Biochemist: The target is FMN dependent NADH:quinone oxidoreductase from Pseudomonadota: MKNILFLQCSPHGETSLGTQVAREVIERLRDAYPGVSVVVRDLAAEPLAPIAGDYAMAITGSRAFDDPAFSCSETLIAELERCDFLLVGTPMHNFTVPAALKLWIDYVLRIGRTFAGTPEGKVGLLKDRPALVLVRSGGVCTGPFARQPDFLTPYLRHALATIGIADTDFHYLEGVAPDAGQLAAFRRSVAASRALRSFHGESV

The starting antibody Fv, numbered sequentially along each chain, is: VH: EVQLVESGGGLVQPGGSLRLSCAASGFSVSDYAMHWVRQAPGKGLEWVGAILLAVDYINYADSVKGRFTISADTSKNTAYLQMNSLRAEDTAVYYCARDLTDDGIPILGYWGQGTLVTVSS VL: DIQMTQSPSSLSASVGDRVTITCRASQVIHKGLAWYQQKPGKAPKLLIYAAFLLNSGVPSRFSGSGSGTDFTLTISSLQPEDFATYYCQQTYSLPVTFGQGTKVEIK

Structural biologist: Every structure and every change in binding discussed here is computed, not measured.

Biochemist: Heavy D103, in CDR-H3, rests against the target's I111. Does heavy D103S compromise recognition of the target?

Structural biologist: Yes, predicted recognition is severely compromised. The variant cannot be placed reliably on the target, so there are no new contacts to read. Serine is shorter and uncharged, and either aspartate's reach or its charge may help hold the loop in position. The starting design remains our template.

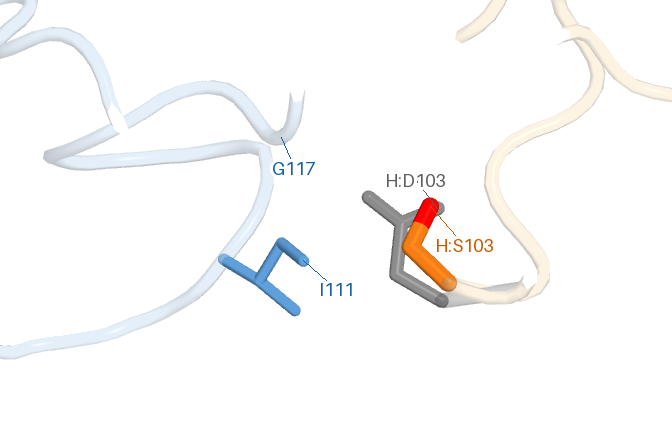
Heavy D103S near target I111 and G117, with the old side chain gray, the new one orange and target residues blue. Here and below, any dashes link polar atoms that lie close in one sampled model; the text goes by what most predictions agree on, which may be fewer bonds.

Biochemist: Heavy T101 lies against target T118 and P119. How does heavy T101S change affinity for the target?

Structural biologist: It probably lowers it sharply, and again no trustworthy binding arrangement emerges. Serine keeps the hydroxyl but lacks threonine's methyl group, which suggests that the methyl fills space here or steadies the backbone.

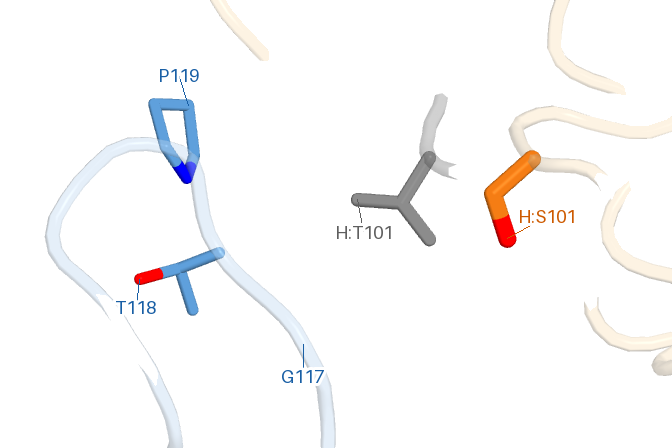
Heavy T101S with target G117, T118 and P119.

Biochemist: Next come heavy V55F and light L53F/Y92W together. Heavy V55 grazes target T60 and G61, light L53 meets target V123, and light Y92 sits against target F65. What is the expected affinity change for this variant?

Structural biologist: A large decrease, with the antibody's position left uncertain. All three side chains grow, so crowding is plausible, but no single substitution can be blamed.

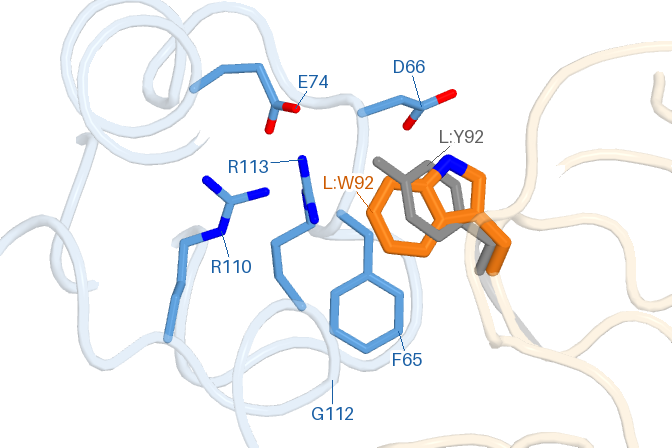
Light Y92W with target F65, D66, E74, R110, G112 and R113.

Biochemist: Light F52, in CDR-L2, leans on target L125. Is light F52L an upgrade?

Structural biologist: No, a predicted downgrade. Leucine keeps no consistent contact with the target. It is still hydrophobic, but apparently reaching L125 takes the longer, broader ring.

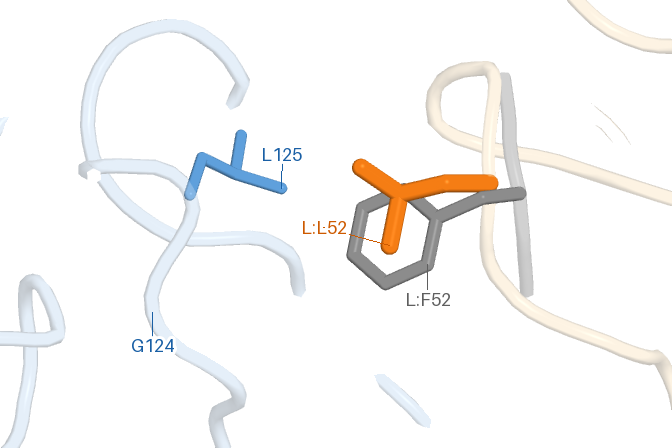
Light F52L with target G124 and L125.

Biochemist: Consider heavy A54S/Y57F/G104F. Heavy A54 and G104 have no regular partner on the target, while heavy Y57 brushes target G61. Does this combination compromise recognition?

Structural biologist: No, predicted recognition is essentially unaffected. Heavy S54 stays out of contact, F57 skims target S62, and F104 settles against target T60. That added contact brings no net benefit, though the substitutions could be offsetting one another. The template stays as it is.

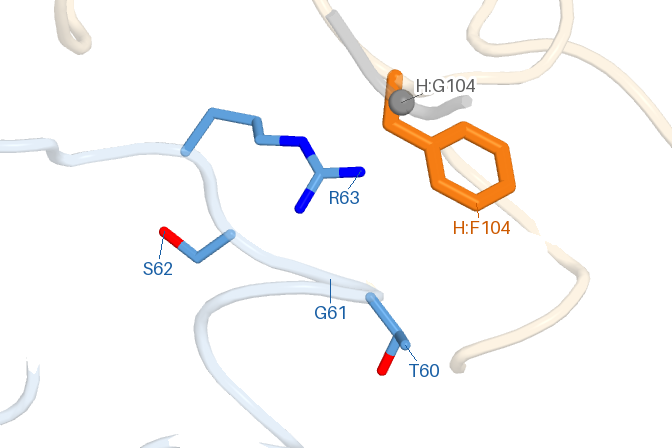
Heavy G104F with target T60, G61, S62 and R63.

Biochemist: Heavy I105 also touches target I111. How does heavy I105F change affinity?

Structural biologist: It probably lowers it. The ring gives up I111 for target F65 and G112, while heavy Y57 picks up target R63. The new contacts evidently don't compensate, perhaps because branched isoleucine fits the aliphatic surface of I111 better than a flat ring does.

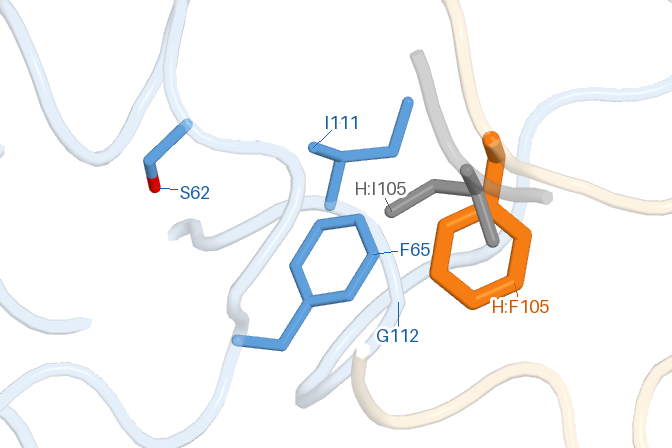
Heavy I105F with target S62, F65, I111 and G112.

Biochemist: Heavy D99, near the start of CDR-H3, makes no lasting contact with the target. What is the expected affinity change for the heavy D99N variant?

Structural biologist: An increase, and this becomes the template. Asparagine doesn't engage the target either, so contacts don't explain the gain. Removing a negative charge while keeping nearly the same shape might help the loop settle.

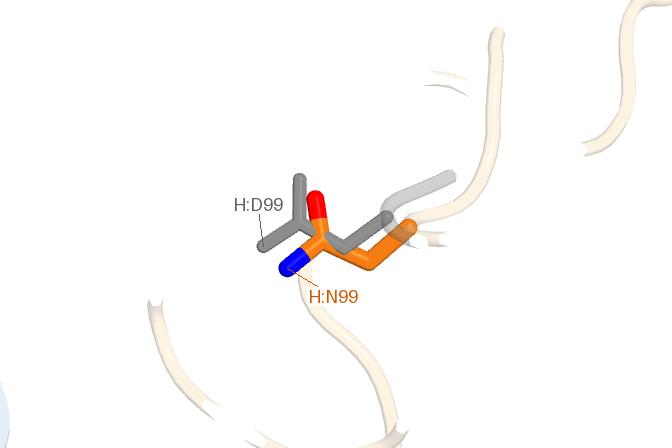
Heavy D99N, with no target residue close enough to be drawn.

Biochemist: Its neighbor, heavy L100, rests on target P119. Is heavy L100F an upgrade?

Structural biologist: No, a downgrade in the prediction. Phenylalanine still meets P119, but heavy T101 loses its own contact with that proline. Aromatic rings often pair well with proline, yet here the extra bulk seems to displace the adjacent residue.

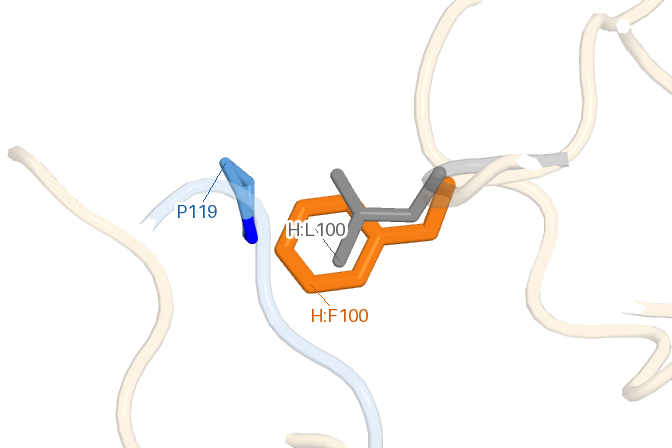
Heavy L100F with target P119.

Biochemist: Heavy G104 still has no regular contact in the template. Does heavy G104P compromise recognition?

Structural biologist: No, predicted recognition improves, and the proline joins N99 in the template. It nestles against target T60 and G61. The earlier variant carrying phenylalanine here also reached T60 without a net gain, so touching that residue may not be enough. Proline's compact ring also restricts a backbone that glycine leaves flexible, possibly holding CDR-H3 in a suitable shape.

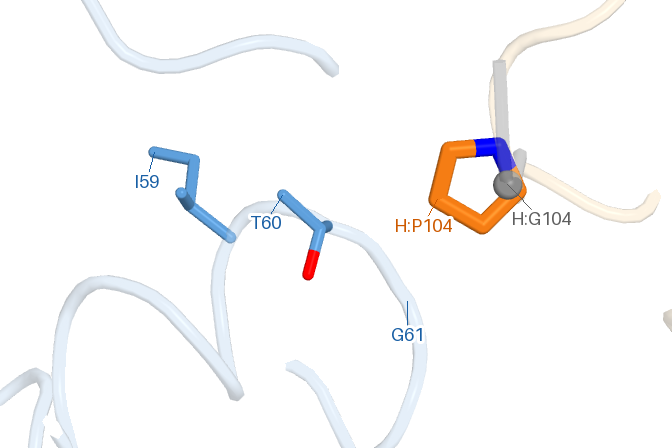
Heavy G104P with target I59, T60 and G61.

Biochemist: Heavy V55, in CDR-H2, now only brushes target T60. How does heavy V55A change affinity?

Structural biologist: It probably leaves it unchanged. Alanine makes glancing contact with target T60 and G61, so valine's two extra carbons seem to contribute little. The template keeps valine.

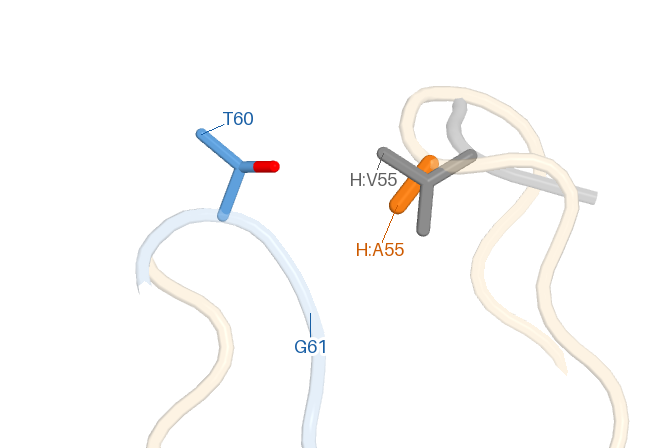
Heavy V55A with target T60 and G61.

Biochemist: Heavy G109, late in CDR-H3, has no stable contact with the target. What is the expected affinity change for the heavy G109A variant?

Structural biologist: None to speak of. Alanine also stays clear of the target, and the loop appears to accommodate a methyl group without benefit. It isn't carried forward.

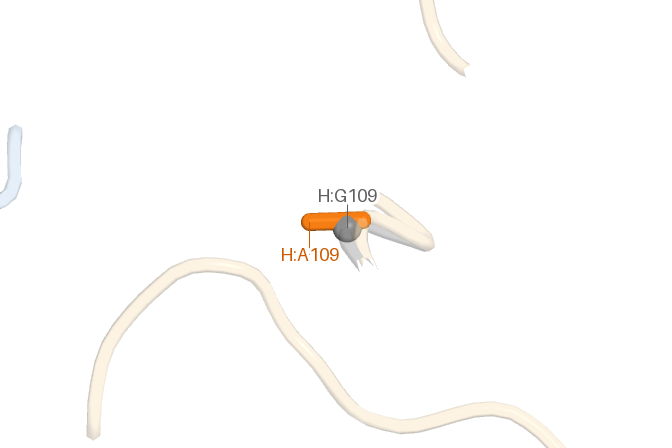
Heavy G109A, with no target residue near enough to show.

Biochemist: Heavy D56, in CDR-H2, likewise lacks a consistent target partner. Is heavy D56G an upgrade?

Structural biologist: No, more of a sidegrade as modelled, so the template is unchanged. Glycine makes no regular contact either. Set beside heavy D99N, this suggests that removing a negative charge helps only in particular surroundings.

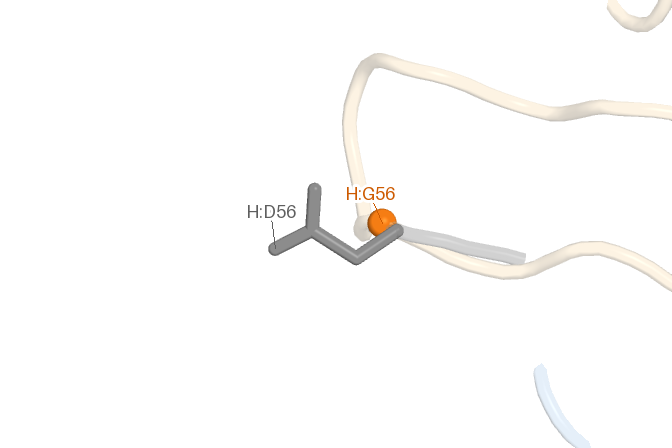
Heavy D56G, with no target residue within drawing range.

Biochemist: Now take heavy S28T/V55I with light L94R. Heavy V55 just skims target T60, while heavy S28 in CDR-H1 and light L94 in CDR-L3 make no lasting contact. Does this set compromise recognition?

Structural biologist: No, computed recognition improves, and all three enter the template. Heavy T28 remains out of contact, and heavy I55 fits against target G61. Light R94 hydrogen-bonds to the backbone of target G61 and R63 and lies against A64. Arginine's long side chain ends in several hydrogen-bond donors, well suited to a loop's exposed carbonyls. Still, this variant alone can't divide the credit among the three.

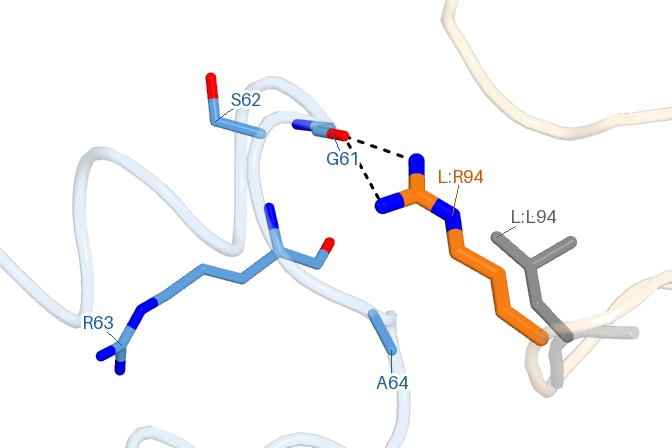
Light L94R with target G61, S62, R63 and A64.

Biochemist: Starting from light R94, with those backbone bonds and its contact with target A64, how does light R94M change affinity?

Structural biologist: It probably lowers it. Methionine rests on target S62, as heavy Y57 now does, but its side chain cannot donate those hydrogen bonds. Heavy P104 also loses a contact with target F65, and light S93 loses a hydrogen bond to target D66. Arginine thus appears to anchor this target loop for neighboring antibody residues too, a job that length and hydrophobicity alone don't do.

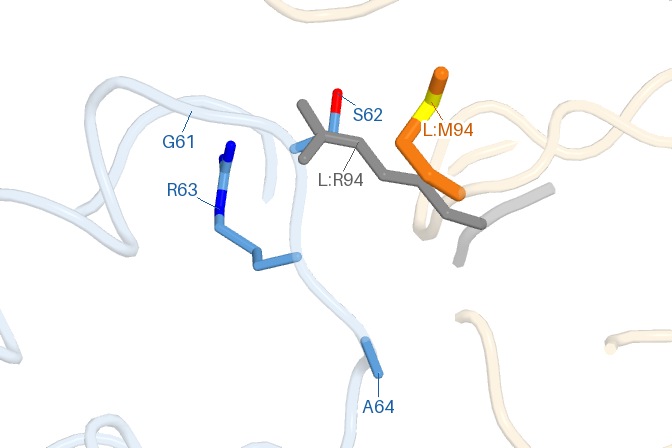
Light R94M with target G61, S62, R63 and A64.

Biochemist: Which design comes out best overall?

Structural biologist: The one carrying heavy S28T/V55I/D99N/G104P and light L94R. It is predicted to bind far better than the starting design, with a confidently modelled interface. Its sequence is: VH: EVQLVESGGGLVQPGGSLRLSCAASGFTVSDYAMHWVRQAPGKGLEWVGAILLAIDYINYADSVKGRFTISADTSKNTAYLQMNSLRAEDTAVYYCARNLTDDPIPILGYWGQGTLVTVSS VL: DIQMTQSPSSLSASVGDRVTITCRASQVIHKGLAWYQQKPGKAPKLLIYAAFLLNSGVPSRFSGSGSGTDFTLTISSLQPEDFATYYCQQTYSRPVTFGQGTKVEIK

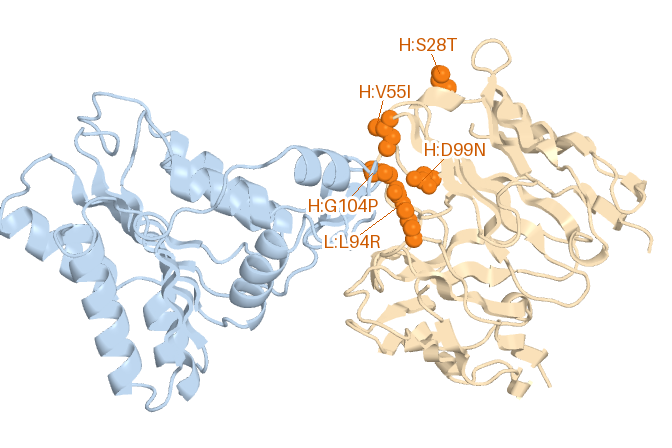
The whole final complex, with the target pale blue, the binder pale orange and side chains that differ from the start as orange spheres.

Biochemist: What does this target want from a binder?

Structural biologist: The predictions favor a closely fitted CDR-H3. That means leucine at heavy 100 against target P119, threonine at heavy 101 against T118 and P119, and aspartate at heavy 103 and isoleucine at heavy 105 against I111. Just ahead of these, they prefer neutral asparagine to aspartate at heavy 99.

Along the target's loop from G61 to D66, they favor compact packing and hydrogen bonds. Heavy P104 meets G61 and F65, light R94 bonds to the backbone, and light S93 bonds to D66. Heavy I55 and light Y92 also touch this loop, though their individual worth is unresolved.

On the target's L125, they favor an aromatic ring at light 52. The modelled interface also includes hydrogen bonds from light H30 to target R113 and from light K31 to the L125 backbone, with light Y49 on target T118 and light L53 on V123. None of those four is varied alone.

The predictions argue against trimming heavy 101 or 103 to serine, putting phenylalanine at heavy 100 or 105, exchanging light F52 for leucine, or replacing light R94 with methionine. Enlarging heavy 55, light 53 and light 92 together also fares badly, while small side chains at heavy 55, 56 and 109 appear tolerated without gain.